User: What surface of the target, the parvulin-like PPIase (PpiC domain) from Rickettsia felis, does this antibody Fv cover?

The target sequence is: KEQIKVAHILVKSQKEANNIKTKLSKGGNFTKLAEESSLDKASASNGGVIGYILLNQPGQLVPEFEKKAFALKVNEVSTPVKTDFGWHIIKVLE

The starting Fv is: VH: EVQLVQSGAEVKKPGESLKISCKGSGYNLADSHIGWVRQMPGKGLEWMGIIDVHNNDTRYSPSFQGQVTISADKSISTAYLQWSSLKASDTAMYYCARVQHIIEAFAFWGQGTLVTVSS VL: DIVMTQSPDSLAVSLGERATINCKSSQSLYDSKLDENLLAWYQQKPGQPPKLLIYWASKRFSGVPDRFSGSGSGTDFTLTISSLQAEDVAVYYCQQTYSYPRTFGQGTKVEIK

The two are predicted to dock like this:
């Protein structure tokens, strides 16, 4: 796959990321949780959607995020991912 | 490699309309935020506005509100900047740029479209 | 609107020497939820589109040489080029990414002395 469409929820702490993952495990709505909780303002207003990212294109996002995102299956939600921005819960949409 | 490819240079007369484009090359703009930046000859960068291609929500700098229209057609991965009636003072280089979500800065830029408006 | 003011307007620096560019905002750019200052720096070489150098006041964008660094907080920010190279001849712009409309500084031209 040369491109995937991704969404995420960015929070400042691991505790908050774990809380988000727990809510998702109990049937929580990813889109609504992103709108309510994500620190990434641009994607938060759009249900956490970042858009498309390209395989092997440097500089799109940070390496830790990209590596995790490309390992996910469509509709899979990641375990919390630490980056210099904070903690991410990632979902592949396409 | 992510590229924003802009339409070619334009030479126009005052009063004419114009629509210039910005297309994602090998990249789908459908969920991107695309901004437009004006640079008048020998001058600095001016933020004109931004469009959320997902829902067509637009925001304009007060200086450009009512002066231009920013739009997008996500089916062909293209954003547009449009004038209904050009003025000589619209002579400038116009850039489109894609916002990097987490960063919220313009990480990727088109090559620019030079618009010359003269009598 | 947040007004961004750069100083100096132009700067001549010898190869290998330090270049320092200042940017001041009319209000604070600090975001308490992110614990970051929402300021970006761009480089525009002659005849080219701008390129992103620094985001969040101090974070270097991918592929940017480590001689470029950003610092500052609140309303006062600095871009430093620790050892000027010939290819660094450009105009440098700060931009606040704190609120809409986004606004740029007027630019600082860096030349070799």
């Amino acid at each position: 796959k040369e491109q995937i469409k991704v969404a995420h929820i960015l929070v400042k702490s691991q505790k908050e990321a774990n809380n988000i993952k727990t809510k998702l495990s109990k049937g929580g709505n990813f889109t609504k949780l992103a709108e309510e909780s994500s620190l990434d303002k641009a994607s938060a207003s759009n249900g956490g959607v970042i858009g498309y990212i390209l395989l092997n294109q440097p500089g799109q996002l940070v390496p830790e995020f990209e590596k995790k995102a490309f390992a996910l299956k469509v509709n899979e939600v990641s375990t919390p991912v630490k980056t210099d921005f904070g903690w991410h819960i990632i979902k592949v949409l396409e | 490699e992510v590229q924003l490819v802009q339409s070619g240079a334009e030479v126009k007369k005052p009063g004419e309309s114009l629509k210039i484009s910005c297309k994602g090359s090998g990249y789908n703009l459908a969920d991107s935020h695309i901004g437009w930046v004006r640079q008048m000859p020998g001058k600095g960068l001016e933020w004109m506005g931004i469009i959320d291609v997902h829902n067509n929500d637009t925001r304009y700098s007060p200086s450009f509100q009512g002066q231009v229209t920013i739009s997008a057609d996500k089916s062909i991965s293209t954003a547009y900047l449009q004038w209904s009636s050009l003025k000589a003072s619209d002579t400038a280089m116009y850039y489109c740029a894609r916002v990097q979500h987490i960063i919220e800065a313009f990480a990727f830029w088109g090559q620019g479209t030079l618009v010359t408006v003269s009598s | 609107d947040i007004v961004m003011t750069q100083s100096p307007d132009s700067l001549a620096v010898s190869l290998g020497e330090r270049a320092t560019i200042n940017c001041k905002s009319s209000q604070s750019l600090y975001d308490s939820k992110l614990d970051e200052n929402l300021l970006a720096w761009y480089q525009q070489k002659p005849g080219q589109p701008p390129k992103l150098l620094i985001y969040w006041a101090s974070k270097r964008f991918s592929g940017v040489p480590d001689r470029f660094s950003g610092s500052g907080s609140g309303t006062d920010f600095t871009l430093t080029i620790s050892s000027l190279q010939a290819e660094d001849v450009a105009v440098y712009y700060c931009q606040q990414t704190y609120s809409y409309p986004r606004t740029f500084g007027q630019g600082t031209k860096v030349e070799i002395k």

Expert: It covers a short helical stretch around target Lys41, Ala42 and Asn46, strand residues including Lys5, His8, Ile50 and Tyr52, and loops carrying Asp40, Gln60 and Phe85. Antibody residues are marked VH or VL and numbered sequentially along each chain. All structures and binding outcomes here are computed predictions, not measurements.

User: What consequence does VL Y98L, in CDR-L3, have for binding?

Expert: Essentially none is predicted. VL Tyr98 only grazes target Lys41, and leucine does the same, so the aromatic ring seems to contribute little. The starting design remains the running best.

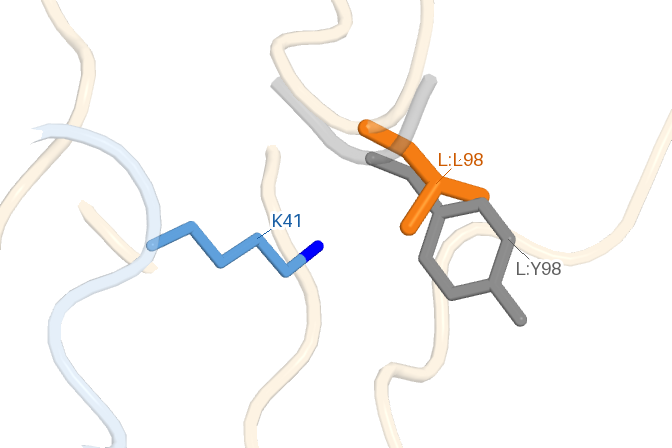
VL Y98L beside target Lys41, with the old side chain gray, the new one orange and target residues blue. In every panel, a dashed line is a polar contact in that particular model; only those that persist from model to model count as bonds in the text.

User: Is predicted binding lower or higher after VH S32N, in CDR-H1?

Expert: Neither; it is about the same. VH Ser32 has no lasting contact, and asparagine just brushes target Ile50. VH Asp31 gains a hydrogen bond to target Asn46 and VH Ile102 packs against target Leu10, without evident benefit. The edit is dropped.

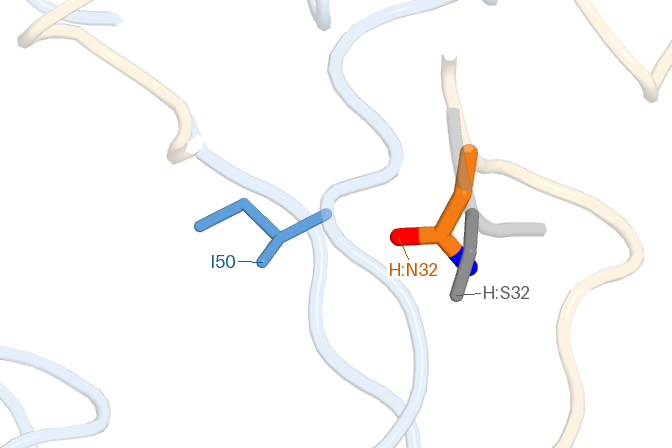
VH S32N with target Ile50.

User: Would the Fv bind better or worse after VH D52N, in CDR-H2?

Expert: Better, by prediction, and this mutant becomes the running best. VH Asp52 hardly reaches target Asn46, whereas asparagine hydrogen-bonds to both Ser45 and Asn46. An amide can donate as well as accept hydrogen bonds, which probably suits this neutral, polar patch better than a carboxylate. Meanwhile VH His54 gives up its own bond to Asn46, and VH Ile102 picks up target Leu10.

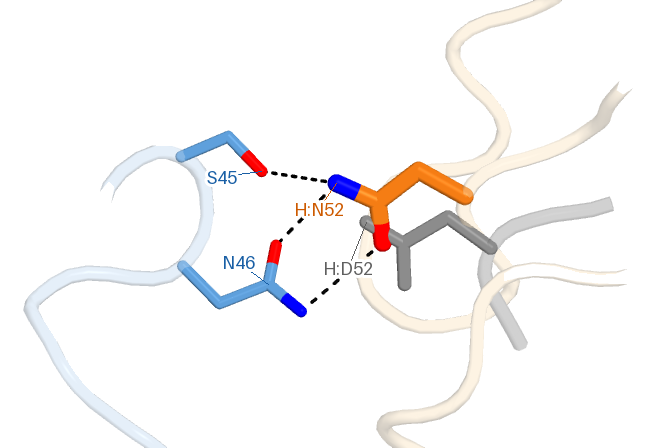
VH D52N with target Ser45 and Asn46.

User: Is VH H101N, in CDR-H3, expected to be affinity-enhancing or affinity-reducing?

Expert: It is expected to be enhancing, and it joins VH D52N in the running best. VH His101 packs against target Ile50 and hydrogen-bonds to its backbone. Asparagine keeps the packing but bonds to target Asp40 instead. A compact, neutral donor appears to fit well between that acid and the hydrophobic isoleucine.

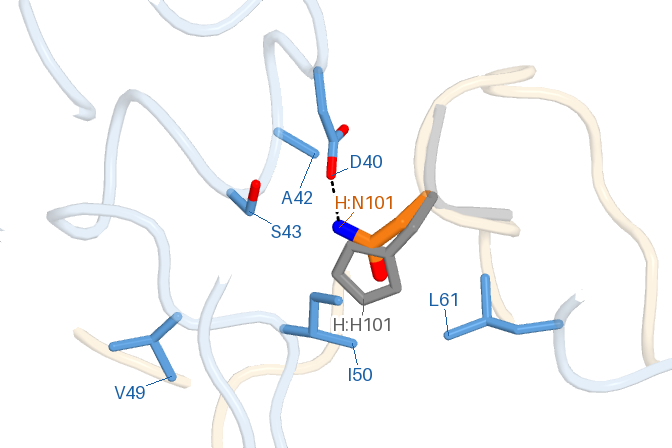
VH H101N among target Asp40, Ala42, Ser43, Val49, Ile50 and Leu61.

User: What does the framework edit VL Y55V do to binding?

Expert: Predicted binding becomes weaker, so the tyrosine stays. Both residues rest against target Phe85, but a small valine plausibly covers the ring less well. VH Asn52 also loses its hydrogen bond to target Asn46. VL Lys59 gains packing on Phe85 and a bond to the target Asp84 backbone, which does not make up the difference.

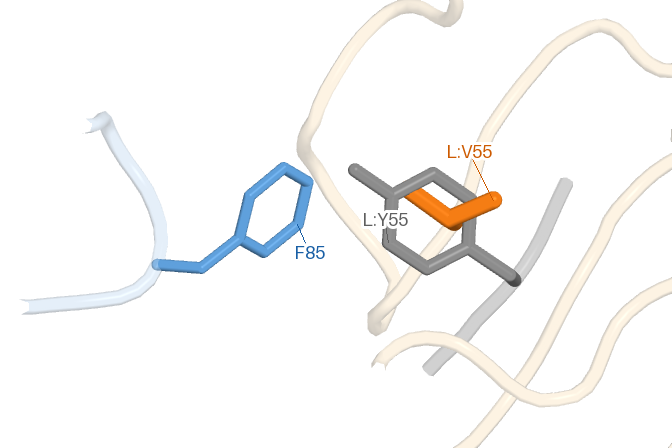
VL Y55V with target Phe85.

User: Is binding lower or higher with VH G26T and VH N28L together, in CDR-H1?

Expert: Much lower in the prediction, and neither is kept. VH Gly26 grazes target Leu54, while threonine has no stable contact. VH Asn28 packs against target Tyr52, while leucine only skims Tyr52 and Gln60. The loop may need glycine's backbone freedom or asparagine's fit, but the two effects cannot be separated.

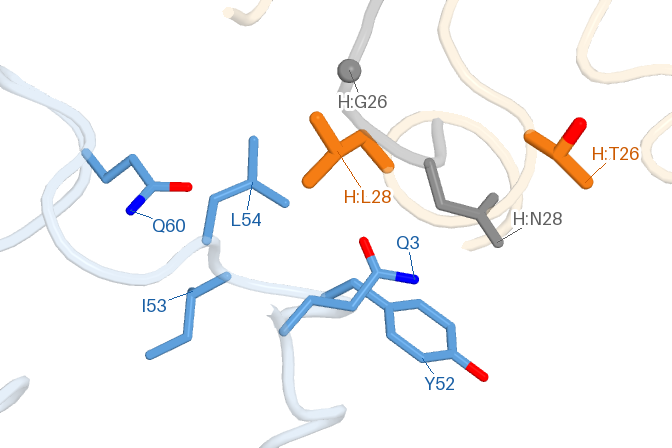
VH G26T and N28L near target Tyr52, Ile53, Leu54 and Gln60.

User: Would the Fv bind better or worse with VH D31P in CDR-H1 plus VH I103V in CDR-H3?

Expert: Far worse, the prediction suggests, so both are discarded. In the running best, VH Asp31 forms a salt bridge with target Lys5 and lies against Val49 and Gly51, while VH Ile103 packs against target Phe85. The mutant cannot be placed reliably, so its contacts are unknown. Proline removes the charge and constrains the backbone, and valine shortens a packing side chain; either could matter.

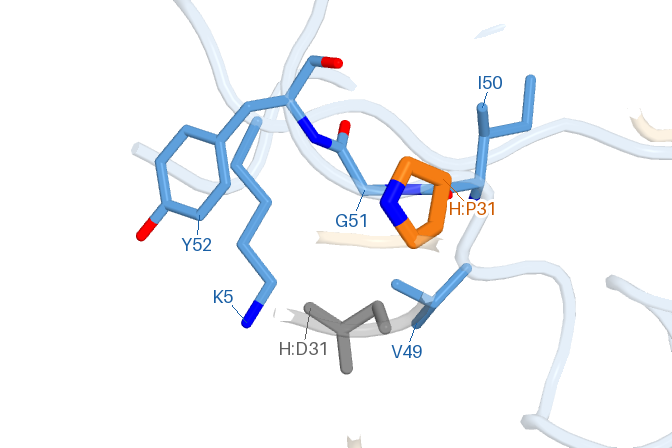
VH D31P, with the mutant laid onto the earlier design's pose, near target Lys5, Val49, Ile50, Gly51 and Tyr52.

User: Should VH N101E enhance or reduce affinity?

Expert: It is expected to reduce it greatly, so asparagine stays. Glutamate still packs against target Ile50 but loses the hydrogen bond to Asp40, and VH Asp31 slips off target Gly51. Like-charge repulsion is a likely cause, especially as VH Glu104 already sits close to Asp40.

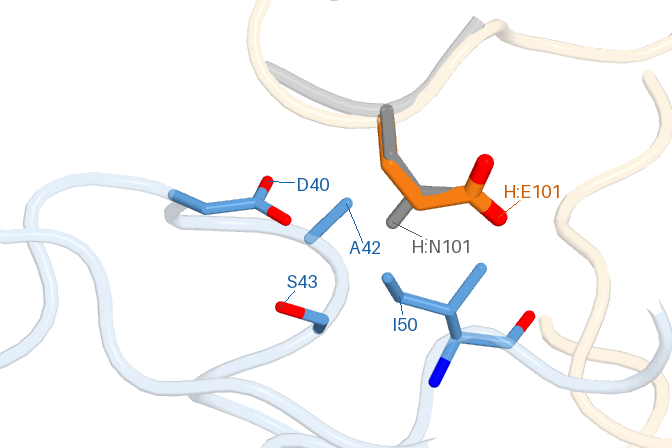
VH N101E with target Asp40, Ala42, Ser43 and Ile50.

User: What follows from combining VL D31F in CDR-L1 with VL S62D in CDR-L2?

Expert: Modelled binding becomes much weaker, and the pair is dropped. VL Asp31 makes a salt bridge with target Lys41, whereas phenylalanine merely packs there. At VL position 62, serine's glancing contact with target Gly59 becomes packing and a backbone hydrogen bond. VH Asn101 also loses its bond to target Asp40. The missing salt bridge is a reasonable suspect, though neither edit is tested alone.

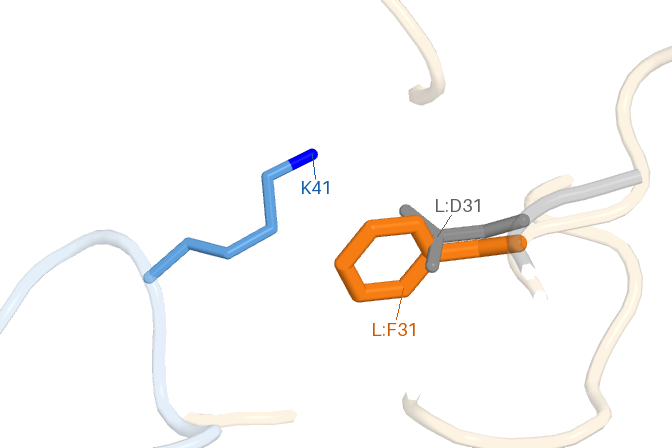
VL D31F with target Lys41.

User: Is binding lower or higher after VH I103N?

Expert: Predicted binding is far lower, so the running best stands. VH Ile103 packs against target Phe85, and asparagine makes no sustained contact at all. An aromatic face offers an amide little, so this position probably needs hydrophobic bulk.

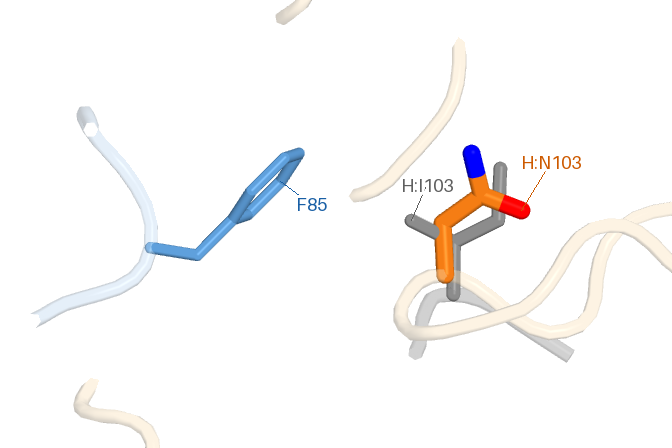
VH I103N with target Phe85.

User: Would the Fv bind better or worse with VH V99L in CDR-H3 and VL K59R in CDR-L2?

Expert: Better, according to the prediction, and both enter the running best. Neither original residue holds a steady contact. VH Leu99 now lightly touches target Ala42, and VL Arg59 hydrogen-bonds to the backbone of target Asp84. Both side chains reach further, which may help, but neither can take the credit alone.

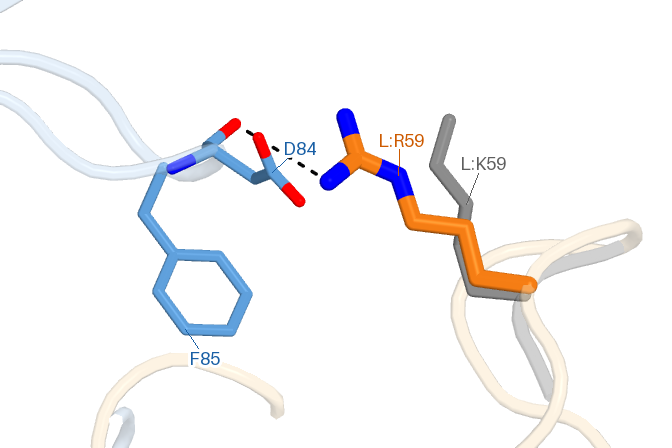
VL K59R with target Asp84 and Phe85.

User: Is VH N28D expected to enhance or reduce affinity?

Expert: It is expected to do neither, and it is not carried forward. Aspartate packs against target Tyr52 just as asparagine does. They are nearly the same shape, suggesting that fit matters more than charge here.

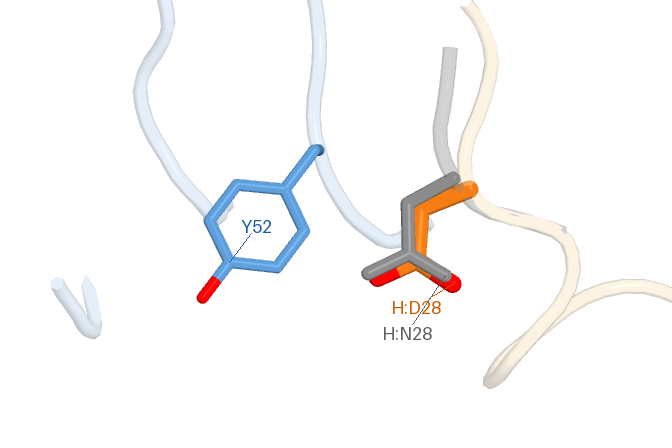
VH N28D with target Tyr52.

User: What consequence do VH D31P and VH N101K have together?

Expert: Predicted binding becomes much weaker, and both are rejected. The edits replace VH Asp31, which pairs with target Lys5, and VH Asn101, which bonds to target Asp40 and packs against it and Ile50. No dependable pose emerges to show whether lysine could pair with Asp40. Both mutants with this proline behave alike, which casts suspicion on it without isolating it.

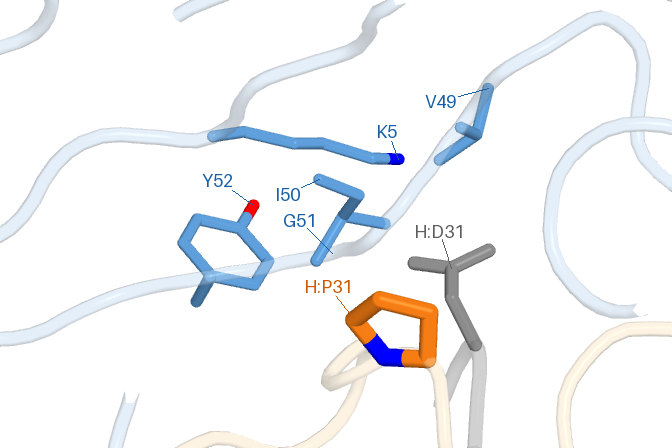
VH D31P, with the mutant overlaid on the earlier design's pose, beside target Lys5, Val49, Ile50, Gly51 and Tyr52.

User: Is binding lower or higher with VH H33Y in CDR-H1 plus VH N52A?

Expert: Much lower, as modelled, so neither stays. VH Tyr33 keeps histidine's packing on target Ala42 and adds hydrogen bonds to its backbone and to Ser45, but VH Ala52 cannot supply asparagine's bond to Asn46. VH Asp31 bonds to Asn46 instead, and VH Asn101 gains packing on Ala42. However, VH Asn101 and Ile102 both lose their bonds to target Asp40, and Ile102 leaves target Leu10. The new contacts seem to come at the expense of CDR-H3's seating, though either edit could be responsible.

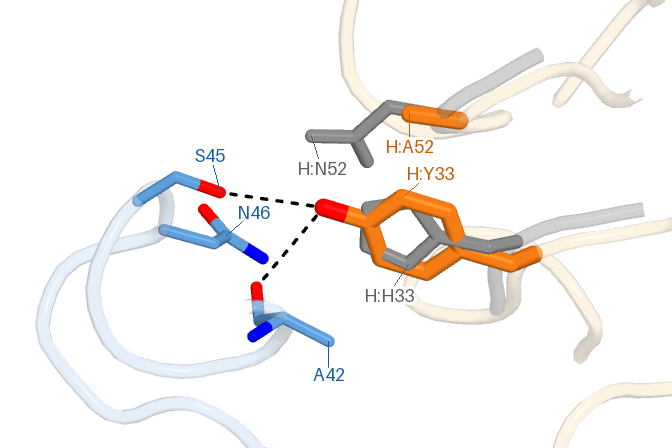
VH H33Y and N52A with target Ala42, Ser45 and Asn46.

User: Would the Fv bind better or worse after VH H33M alone?

Expert: Worse, the prediction indicates, and histidine is retained. VH His33 packs against target Ala42, which methionine scarcely reaches, and VH Asn52 loses its bond to target Asn46. VH Tyr27 gains a bond to the target Tyr52 backbone and packing on Leu54, without rescuing the mutant. Histidine's compact ring may fit this spot better than a flexible chain.

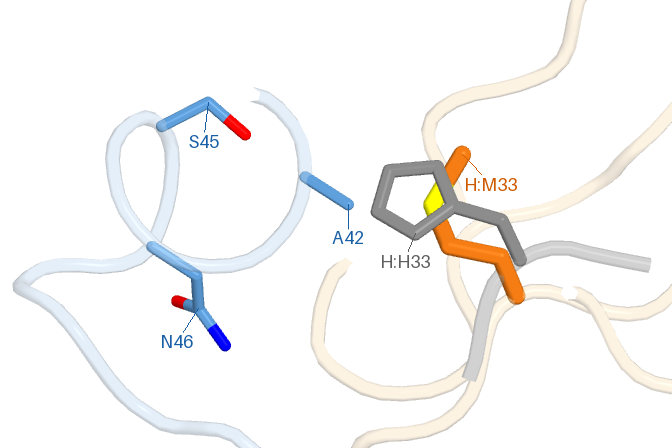
VH H33M with target Ala42, Ser45 and Asn46.

User: On the current running best, is VL Y98L expected to be enhancing or reducing?

Expert: Again it is expected to be neither, and it is left out. Neither tyrosine nor leucine keeps contact with the target now, consistent with a position outside the working interface.

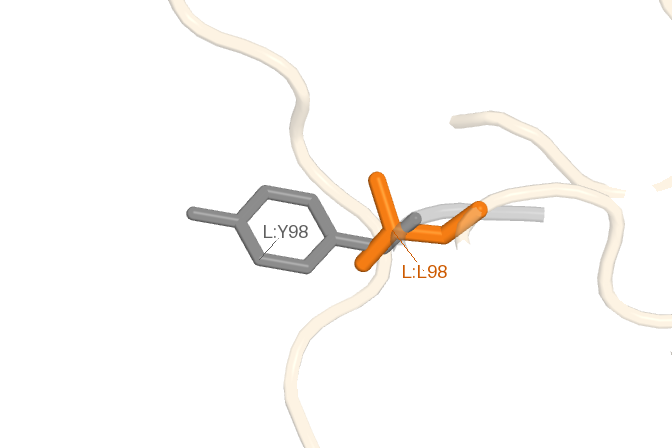
VL Y98L, with no target residue close enough to be drawn.

User: What effect does VH I102Y, in CDR-H3, have on binding?

Expert: Predicted binding becomes much weaker, so isoleucine stays. VH Ile102 nestles among target His8, Leu10, Asp40 and Phe85, with a backbone hydrogen bond to Asp40. Tyrosine keeps all of that except Leu10, and also reaches target Leu61 and His88. Touching more residues need not mean fitting better: the larger, polar-tipped ring may crowd the pocket.

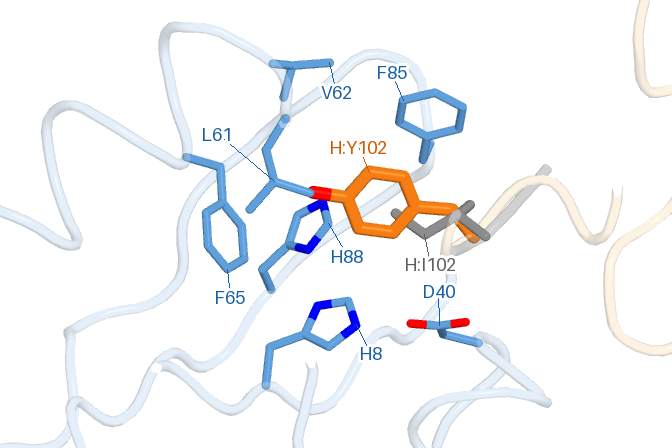
VH I102Y among target His8, Asp40, Leu61, Val62, Phe65, Phe85 and His88.

User: Is binding lower or higher with VH Y27F in CDR-H1 and VH F108Y in CDR-H3?

Expert: It is predicted to be lower, and the pair is dropped. VH position 27 loses its faint contact with target Leu54, while VH position 108 grazes target Gly59 either way. These local changes explain little. Elsewhere VH Asn52 gains a bond to target Ser45 and VL Lys33 packs against target Leu39, but VH Val2 leaves target Gln57, VH Asn101 loses its Asp40 bond and VH Ile102 loses Leu10. Which edit causes these shifts is unclear.

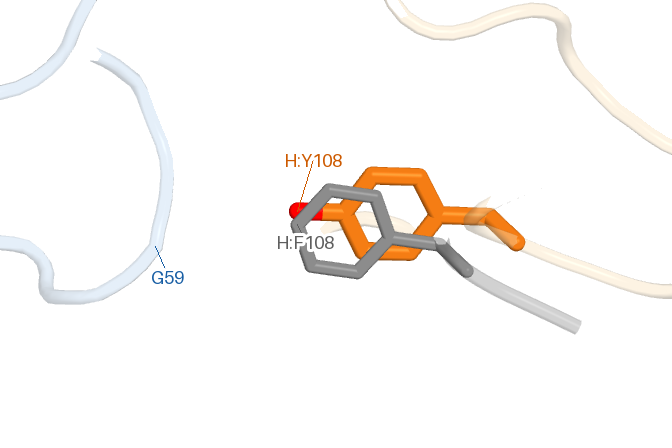
VH F108Y with target Gly59.

User: Which design is best overall, and what does this target want from a binder?

Expert: The best carries VH D52N, V99L and H101N with VL K59R. It is predicted to bind far better than the start, with a confidently modelled interface.

Its sequence is: VH: EVQLVQSGAEVKKPGESLKISCKGSGYNLADSHIGWVRQMPGKGLEWMGIINVHNNDTRYSPSFQGQVTISADKSISTAYLQWSSLKASDTAMYYCARLQNIIEAFAFWGQGTLVTVSS VL: DIVMTQSPDSLAVSLGERATINCKSSQSLYDSKLDENLLAWYQQKPGQPPKLLIYWASRRFSGVPDRFSGSGSGTDFTLTISSLQAEDVAVYYCQQTYSYPRTFGQGTKVEIK

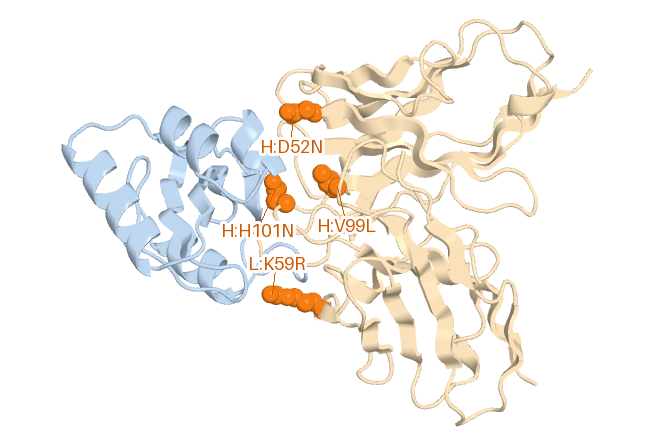
The whole final complex, with the target pale blue, the Fv pale orange and side chains that differ from the start as orange spheres.

The predictions favor small, neutral amides at the polar sites: VH Asn52 facing target Asn46, and VH Asn101 facing target Asp40. They favor aliphatic VH Ile102 in the pocket formed by target His8, Leu10 and Phe85, with VH Ile103 and aromatic VL Tyr55 and Trp56 around Phe85, and VH His33 against target Ala42.

On evidence from paired edits only, they favor keeping VH Asp31 and VL Asp31 opposite target Lys5 and Lys41, and adding VH Leu99 with VL Arg59. VH position 28 accepts asparagine or aspartate, and VL position 98 tolerates leucine.

They disfavor an acid at VH 101, tyrosine at VH 102, asparagine at VH 103, methionine at VH 33, valine at VL 55 and probably proline at VH 31. On this surface, matching size and charge appears to count for more than adding contacts.